The target is a retroviral-like aspartic protease family protein from unclassified candidate division NC10.

Target sequence: MVRMTQGFRLRIWLAVVLAGAMSCGVVHSAARAQAGAYEEGVEFFQGGHYRWALEKLIQAVDQAPREPQRRWYLAEAYRLLGDSPAAAQVYRQVLQMAPQSPLAIAARQALESLGEPALATTQVPFQRRGASVLVPARVNGQQVGYFILDTGATFTTVSRLVADTMGIAGSGGTVRLATASGVIQAPLALLDEVDVGGAVARHVPAVIHDLPNAPPSIVGLLGLSFLERFRVNLDLTSGLLTLEAGN

Starting nanobody, numbered sequentially along the chain: EVQLLESGGGEVQPGGSLRLSCAASGFTFSDYYMSWYRQAPGKQREWVSIIVNRGNTDYAESVKGRFTISRDNAKNTLYLQMSSLRAEDTAVYYCARSRGGSSVDIDSGFAYWGQGTLVTVKP

Predicted complex (target, then binder):
């Protein structure tokens, strides 16, 4: 057994040294890559230094965010430090990224042992401005400001400034939108990704349109083109928006 | 349950007038954008007019100056006053309520529909 928690006699990191680079100067060939944050994080993890591993594994995930093995070690580091909520969140990310992999099986087992559900649920603090509910969001990987949650709007909306800054071009089509000032023609676009607190939707139809009288920090609407991807719950007492991914 | 019941359709001579009504129930009428659509035989349903919850109106180009949309929030009723009617106005007219929200796609953002009322303008 490699008893990751029980049998710290595993000397696999010597074999890892043969397969990869180590950060502490133990890898010395000029023709070989130096150890990166991932390799250093795994070395600290295997040595039982979970706080140091966590710091490196956070960097490693940022450097290669599509590699589920990095998130696996990040979740394990959180778990071994006793941060079960953070561990569960990262295990769920592994499930989303690689649902048919051995890592997904392991992540489900880890979630079960923590008493945590496998379904992805994201909670996002929101702000109120009058009757409007505001949430921050990332669009195409960048934080762009606050969006008004609008469960009646057909399309997610981004301001013209955001579209111009991010190079989001209209797709060549327009849609007719009924607004408070009348019916307008708005350019239709496709957002590669919208991320609200970790709840991610891809290929989101949107319109490019400035909201009248909105302050600069409010850059659009989260409409049905995003919201229908989730089960949505708004808790005005706690100030939390819950987004649960569907099948 | 949202209900929309149209009335006031009928036959009329060219140049005539009709007033359509839509009785609404099952929701807070004053909170929603309301619209009229029509569908002529053999054609796709098309937008006619909209009135927003604060009273601003807009019209399809084909009916501007001839049709007037209005609402009576106390009676939960939407109206369409049609004047100077033409043969091309012959259609089934539908009352529609938006899903809500401040930005509603004219082509897909109205989800609640009445049964329709037929307007026939004689040749």
């Amino acid at each position: 057994m490699v008893r990751m928690t029980q049998g710290f006699r595993l000397r696999i990191w010597l074999a890892v040294v043969l397969a990869g680079a180590m950060s502490c100067g133990v890898v010395h060939s000029a023709a070989r890559a130096q150890a990166g944050a991932y390799e250093e994080g795994v070395e600290f993890f295997q040595g039982g230094h979970y706080r140091w591993a966590l710091e490196k594994l956070i960097q490693a995930v940022d450097q290669a965010p599509r590699e589920p093995q990095r998130r696996w070690y990040l979740a394990e580091a959180y778990r071994l430090l006793g941060d079960s909520p953070a561990a569960a969140q990262v295990y769920r990310q592994v499930l989303q990224m690689a649902p048919q992999s051995p890592l997904a099986i392991a992540a489900r087992q880890a979630l079960e042992s923590l008493g945590e559900p496998a379904l992805a649920t994201t909670q996002v603090p929101f702000q109120r401005r009058g009757a409007s509910v505001l949430v921050p969001a990332r669009v195409n990987g960048q934080q762009v400001g606050y969006f008004i949650l609008d469960t009646g709007a057909t399309f997610t909306t981004v301001s013209r400034l955001v579209a111009d800054t991010m190079g989001i071009a209209g797709s060549g089509g327009t849609v007719r939108l009924a607004t408070a000032s009348g019916v307008i023609q708005a350019p239709l676009a496709l957002l590669d990704e919208v991320d609200v607190g970790g709840a991610v939707a891809r290929h989101v139809p949107a319109v490019i349109h400035d909201l009248p009288n909105a302050p600069p920090s409010i850059v659009g609407l989260l409409g049905l083109s995003f919201l229908e991807r989730f089960r949505v719950n708004l808790d005005l007492t706690s100030g939390l928006l819950t987004l649960e991914a569907g099948n | 349950e949202v209900q929309l019941l149209e009335s006031g359709g009928g036959e009329v001579q060219p140049g005539g007038s009709l007033r359509l009504s839509c009785a609404a129930s099952g929701f807070t009428f004053s909170d929603y954008y309301m619209s009229w659509y029509r569908q002529a035989p053999g054609k796709q349903r098309e937008w006619v007019s909209i009135i927003v919850n604060r009273g601003n109106t807009d019209y399809a180009e084909s009916v501007k100056g001839r049709f007037t949309i209005s609402r009576d929030n106390a009676k939960n009723t939407l109206y369409l006053q049609m004047s100077s009617l033409r043969a091309e106005d012959t259609a089934v007219y539908y009352c529609a309520r938006s899903r809500g929200g401040s930005s509603v796609d004219i082509d897909s953002g109205f989800a609640y529909w009445g049964q329709g009322t037929l307007v026939t303008v004689k040749p």

Every structure and outcome here is a computed prediction, not a laboratory measurement.

## Design 1: Positions 101 and 102

What does Gly101Ser + Ser102Glu do in the binder's CDR3 loop? Predicted affinity is far lower, so the starting nanobody remains the incumbent, the best design so far. Ser102 hydrogen-bonds to target Asp150 through both backbone and side chain. Glutamate loses those bonds and brings a negative charge near that aspartate, making repulsion a likely cause. Ser101 also loses glycine's faint contacts.

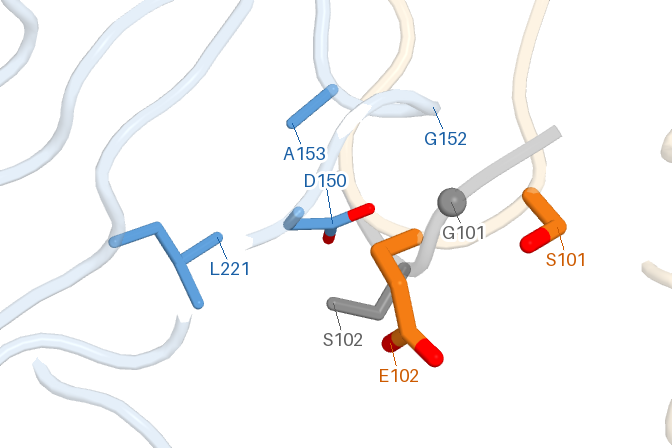
Gly101Ser + Ser102Glu, with old side chains in gray, new ones in orange, and target Asp150, Gly152, Ala153 and Leu221 in blue. The close-ups each come from a single predicted structure, whose polar contacts are dashed; the text follows the consensus of the predictions, so the two can differ.

## Design 2: Positions 56 and 58

How about Asn56Leu + Asp58Ser, in CDR2? It ranks far worse. In the incumbent, Asn56 and Asp58 hydrogen-bond to the backbone of target Ala180 and Val183, respectively. Leucine's side chain cannot form such a bond, and serine may be too short, but the variant cannot be placed reliably enough to check either idea.

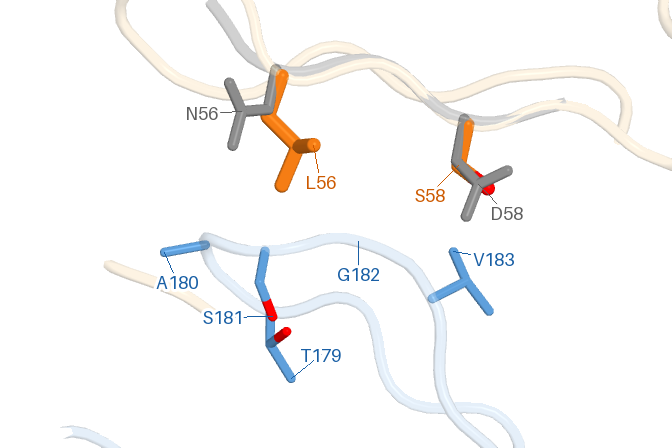
Asn56Leu + Asp58Ser laid onto the incumbent's pose, beside target Thr179 through Val183.

## Design 3: Positions 33 and 105

What follows from Tyr33Leu + Asp105Glu, spanning CDR1 and CDR3? The pair is predicted to weaken binding. Leu33 still meets target Ala178 but loses tyrosine's contact with Thr179 and its hydrogen bond to the Ala180 backbone. Glu105 keeps target Thr154 and Phe155, adding Leu177 and a backbone hydrogen bond to Thr154, while binder Ile50 and Ile106 settle against Ala178. The loss of tyrosine may outweigh these gains, though neither substitution is tested alone.

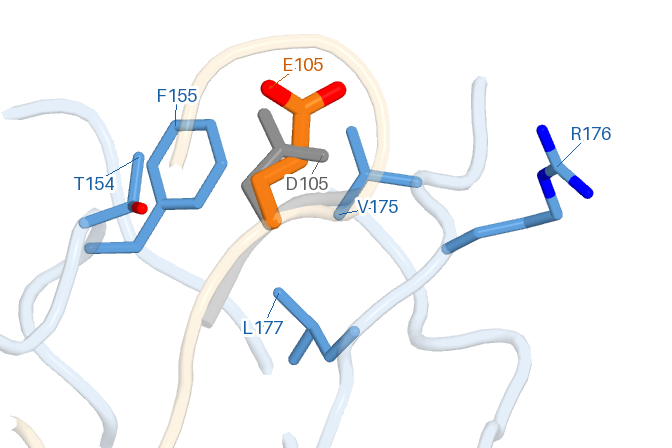
Asp105Glu beside target Thr154, Phe155 and Leu177.

## Design 4: Positions 100 and 106

Where would you rank Gly100Ser + Ile106Phe, both in CDR3? It ranks far worse, with no dependable bound structure. The incumbent's Gly100 only grazes target Gly152 and Ala153, whereas Ile106 pairs its backbone with target Arg176 and rests against that residue and Val183. A rigid ring may fit poorly there, or the loop may need glycine's flexibility.

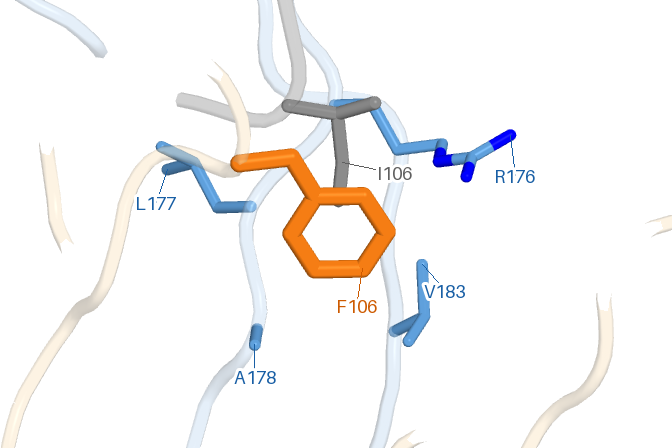
Ile106Phe beside target Arg176, Ala178 and Val183.

## Design 5: Positions 103 and 104

What if Ser103Gly + Val104Ile shrinks one CDR3 residue and enlarges its neighbour? The modelled interface deteriorates. Ser103 lightly brushes the target, and Gly103 instead makes a backbone hydrogen bond with target Ala178. Ile104 retains valine's backbone bond to that same residue, and binder Arg99 gains contact with target Leu224. These contacts do not explain the decline.

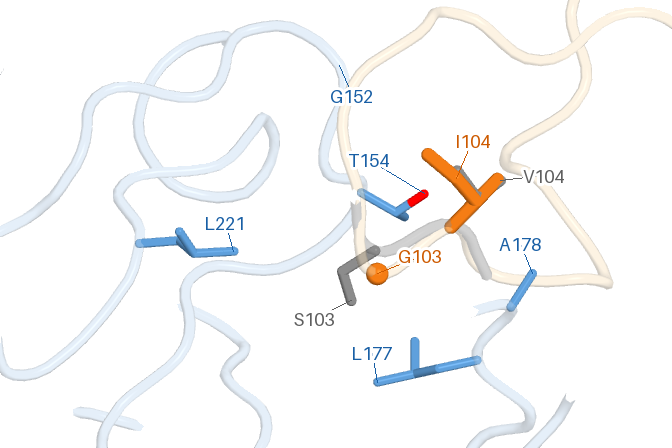
Ser103Gly + Val104Ile near target Thr154, Leu177 and Ala178.

## Design 6: Positions 50 and 56

What would you expect from Ile50Leu + Asn56Phe, in CDR2? Predicted affinity is higher, and this design becomes the incumbent. Ile50 hardly reaches target Ala178 and Val183, but leucine, branching farther from the backbone, nestles against both and Gly182. Binder Phe110 also gains contact with Ala178. Phe56 gives up asparagine's hydrogen bond and merely skims target Ala180. Better nonpolar packing around position 50 is a plausible explanation, although the substitutions arrive together.

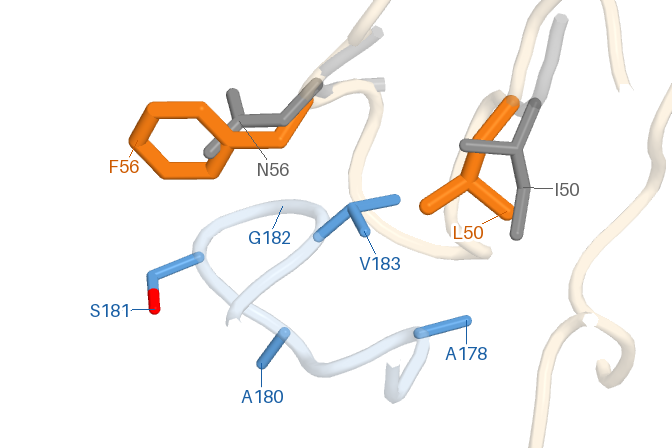
Ile50Leu + Asn56Phe beside target Ala178, Ala180, Gly182 and Val183.

## Design 7: Positions 50 and 104

How does this incumbent respond to Leu50Val + Val104Phe, in CDR2 and CDR3? The pair is expected to reduce affinity sharply. Valine may fall short of target Ala178, Gly182 and Val183, which Leu50 covers, while phenylalanine may disturb the backbone pairing between binder Val104 and Ala178. With the variant's placement uncertain, both remain conjectures.

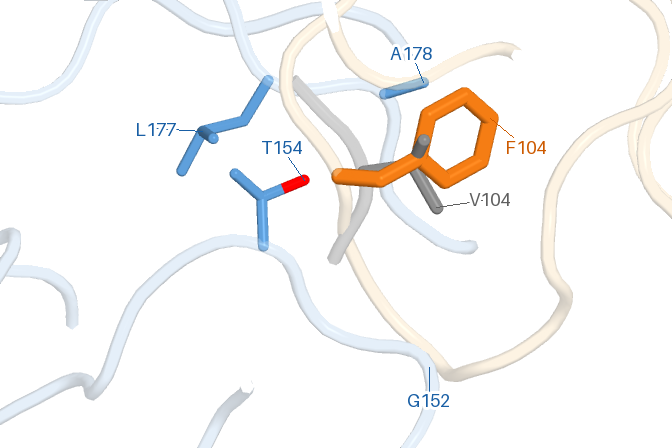
Val104Phe near target Gly152, Thr154, Leu177 and Ala178.

## Design 8: Positions 33 and 103

What happens when Tyr33Arg + Ser103Arg puts arginines into CDR1 and CDR3? Predicted affinity is much lower, and no trustworthy pose emerges. In the incumbent, Tyr33 lies against target Ala178 and Thr179 and hydrogen-bonds to Ala180, while Ser103 now pairs its backbone with target Thr154. These uncharged partners probably offer little compensation for burying long, positive side chains.

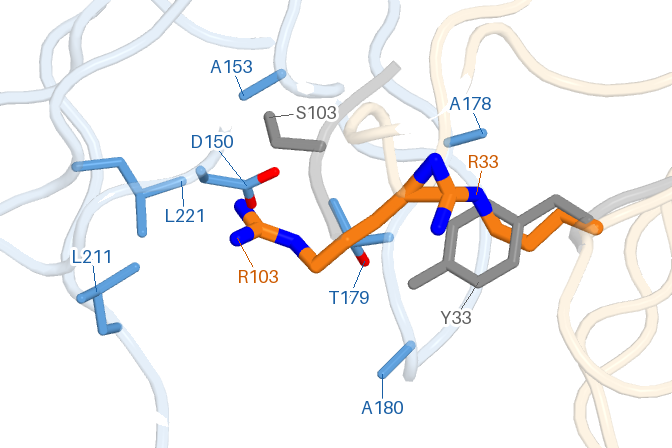
Tyr33Arg + Ser103Arg superimposed on the incumbent's pose, near target Asp150, Ala178, Ala180 and Leu221.

## Design 9: Positions 58 and 104

And Asp58Thr + Val104Asn, in CDR2 and CDR3? This design ranks far worse. Binder Asp58 touches target Val183 and hydrogen-bonds to its backbone, and binder Val104 pairs with the backbone of target Ala178. Threonine may miss the first bond, and asparagine may favor a different loop shape, but the predicted arrangement is too uncertain to tell.

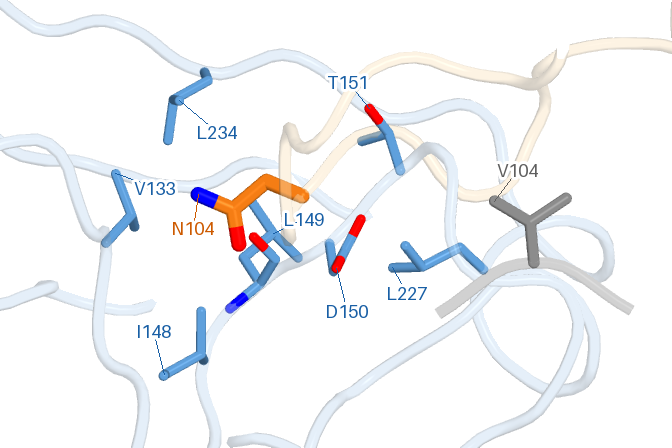
Val104Asn laid onto the incumbent's pose, with target Ile148, Leu149, Asp150 and Thr151.

## Design 10: Positions 50 and 100

Which way does Leu50Tyr + Gly100Gln, enlarging residues in CDR2 and CDR3, move the prediction? The modelled interface deteriorates greatly. Tyr50 keeps leucine's partners, adds target Thr179, and hydrogen-bonds to the Thr179 and Gly182 backbones. Gln100 turns a glancing contact with target Gly152 into a backbone bond. Binder Phe56 settles on target Ala180, and binder Arg99 forms a salt bridge with target Glu228. These gains leave the result unexplained: more contacts need not mean a better design.

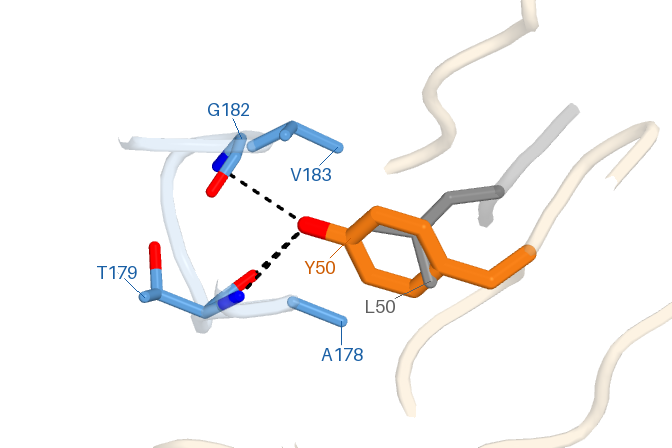
Leu50Tyr beside target Ala178, Thr179, Gly182 and Val183.

## Design 11: Positions 103 and 104

What comes of making CDR3 more hydrophobic with Ser103Val + Val104Leu? It is predicted to weaken binding. The two positions keep their backbone bonds to target Thr154 and Ala178, respectively, and Val103 adds contact with target Leu177 and Leu221. No lost contact accounts for the outcome; the larger side chains may strain the loop.

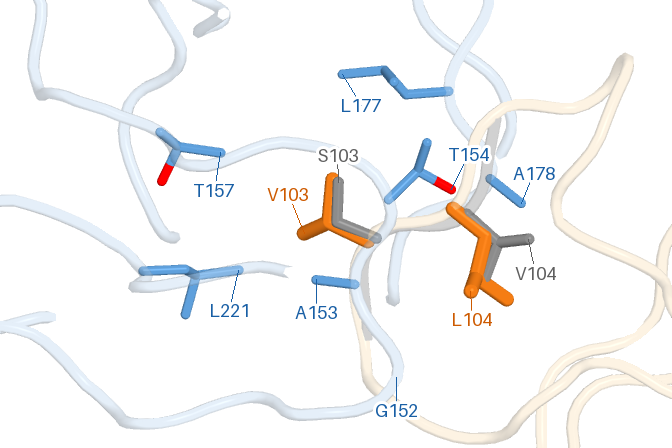
Ser103Val + Val104Leu near target Thr154, Leu177, Ala178 and Leu221.

## Design 12: Positions 99 and 105

How does a more negative CDR3 fare, with Arg99Glu + Asp105Glu? Predicted affinity is lower. Glu99 still brushes target Gly152 but loses arginine's light touch on Leu224. Glu105 preserves aspartate's interactions with target Thr154 and Phe155 and extends to Val175 and Leu177. The contacts give no clear cause. Glu105 has now appeared in two lower-ranked designs, though the charge reversal could equally be responsible here.

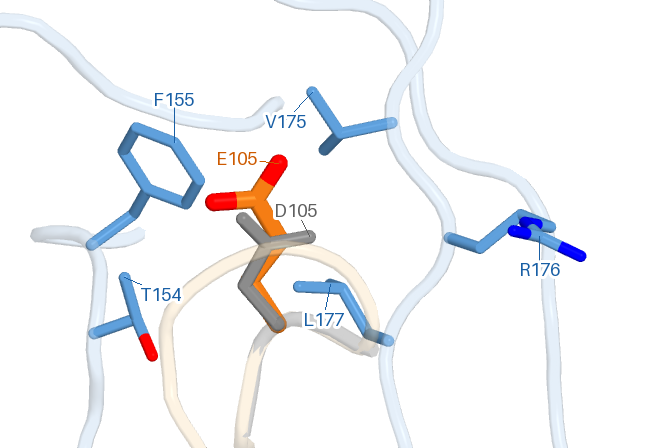
Asp105Glu beside target Thr154, Phe155, Val175 and Leu177.

## Design 13: Positions 56 and 102

What is your guess for Phe56Asn + Ser102Ile, in CDR2 and CDR3? The pair is expected to enhance affinity, and both substitutions pass into the new incumbent. Restored Asn56 recovers its hydrogen bond to the target's Ala180 backbone. Ile102 keeps the backbone bond to target Asp150 and exchanges serine's side-chain bond for hydrophobic contact with target Leu221, while binder Ser103 loses its bond to target Thr154. The recovered bond, the nonpolar contact or both could explain the gain.

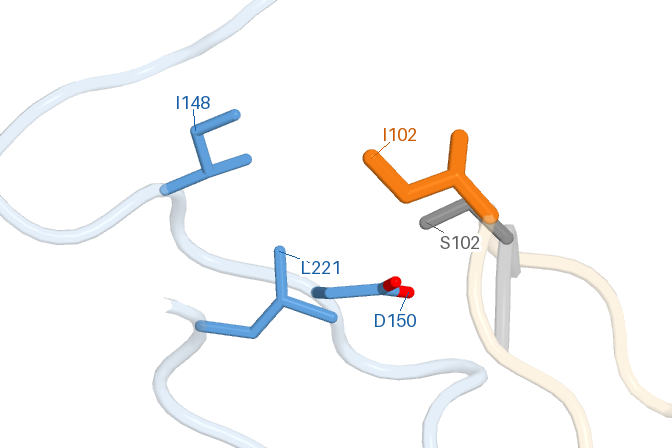
Ser102Ile beside target Ile148, Asp150 and Leu221.

## Design 14: Positions 102 and 108

What does Ile102Ser + Ser108Asp do within CDR3? It ranks worse than the incumbent. Ser102 regains its side-chain bond to target Asp150, and binder Ser103 its bond to target Thr154. However, position 102 lets go of target Leu221, and binder Arg99 of target Leu224. This fits a preference for nonpolar contact here, but Asp108, which adds charge and loses serine's faint touch on Thr154, may share the blame.

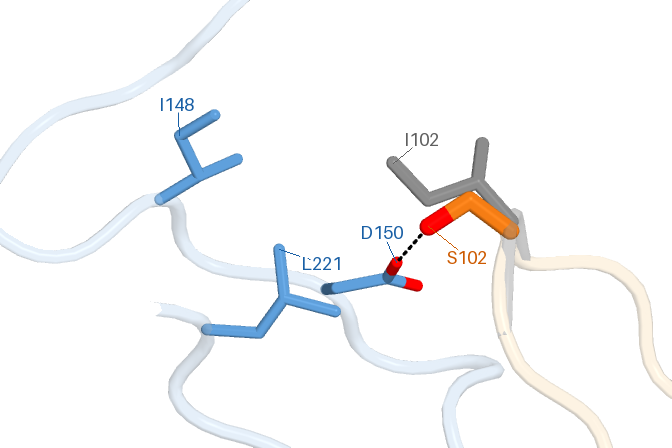
Ile102Ser beside target Ile148, Asp150 and Leu221.

## Design 15: Positions 99 and 105

What if Arg99Phe + Asp105Ile replaces two CDR3 charges with hydrophobic groups? Predicted affinity is far lower. The incumbent's Arg99 lies against target Gly152 and Leu224, and its Asp105 against target Thr154 and Phe155. The original residues may suit partly exposed sites better, although the variant has no reliable pose from which to read new contacts.

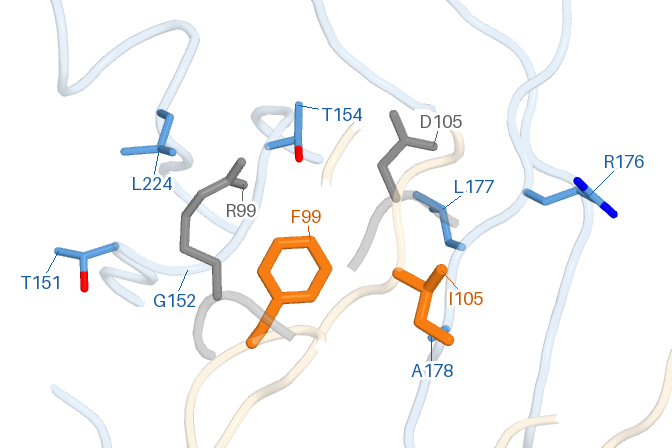
Arg99Phe + Asp105Ile overlaid on the incumbent's pose, near target Gly152, Thr154, Leu177 and Leu224.

## Design 16: Positions 100 and 110

Where does Gly100Arg + Phe110Trp, also in CDR3, land? It is predicted to weaken binding markedly. Arg100, like glycine, only skims target Asp150 and Gly152, and it loses Ala153. Trp110 scarcely meets target Ala178, against which phenylalanine sits. The larger ring may fit poorly, or losing glycine may restrict the loop, an idea consistent with the serine and glutamine designs at position 100.

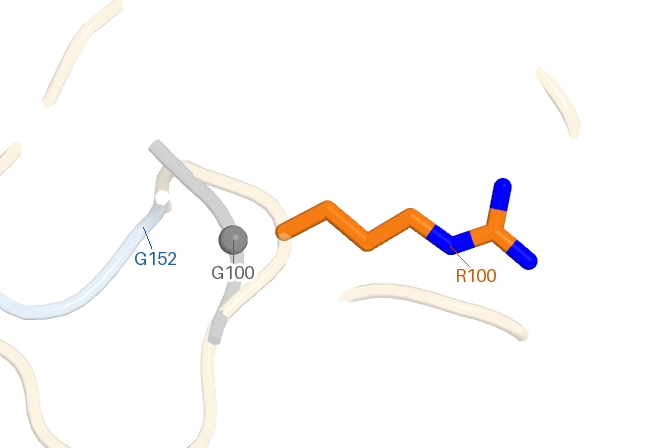
Gly100Arg near target Gly152.

## Design 17: Positions 52 and 101

How would you judge Val52Tyr + Gly101Lys, in CDR2 and CDR3? The modelled interface deteriorates severely. Val52 rests on target Ala180; tyrosine instead meets Ala178, Thr179 and Gly182 and hydrogen-bonds to the Thr179 and Val183 backbones. Meanwhile, binder Tyr33 loses its Thr179 contact and Ala180 bond, and binder Leu50 loses Gly182, suggesting that the new ring displaces its neighbours. Lys101 loses glycine's slight contacts with target Asp150 and Gly152 and may also contribute.

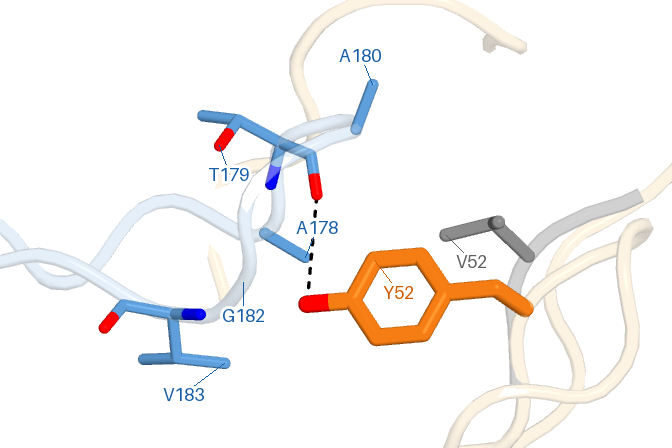
Val52Tyr beside target Ala178, Thr179, Ala180, Gly182 and Val183.

## What the target wants

Design 13 is the best overall. It differs from the start by Ile50Leu + Ser102Ile and ranks better, with moderate confidence in its predicted interface.

Final sequence: EVQLLESGGGEVQPGGSLRLSCAASGFTFSDYYMSWYRQAPGKQREWVSLIVNRGNTDYAESVKGRFTISRDNAKNTLYLQMSSLRAEDTAVYYCARSRGGISVDIDSGFAYWGQGTLVTVKP

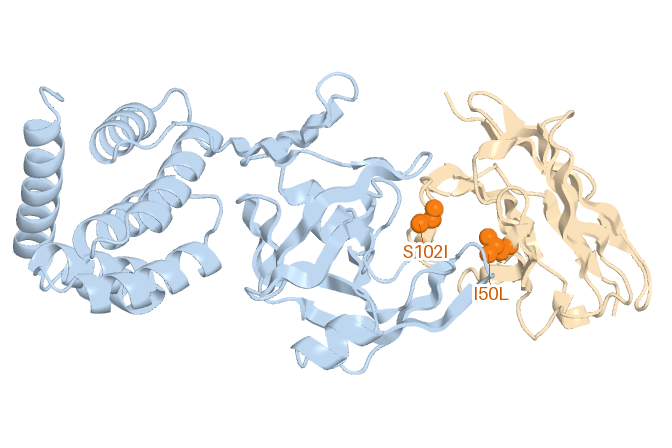
The final complex, with the target in pale blue, the binder in pale orange, and the Ile50Leu + Ser102Ile side chains as orange spheres.

The predictions favor a close fit around the target's Ala178 to Val183 stretch. The binder supplies aromatic rings at Tyr33, framework Trp47 and Phe110, and modest aliphatic side chains at Leu50 and Val52. Polar groups on Tyr33, Asn56 and Asp58 hydrogen-bond to the target's backbone.

In CDR3, they favor aliphatic residues whose backbones make the hydrogen bonds: Ile102 to target Asp150, Val104 to target Ala178, and Ile106 to target Arg176, with Ile102 also reaching target Leu221. Charged binder residues complete the interface, with Arg99 against target Gly152 and Leu224, Asp105 against target Thr154 and Phe155, and Asp107 in a salt bridge with Arg176.

The predictions disfavor a negative charge beside target Asp150, bulky rings at binder positions 50, 52, 104 and 106, and replacement of binder Tyr33, Asp58, Gly100, Gly101, Val104 or Asp105. Because the substitutions come in pairs, each of these single-position preferences remains an inference.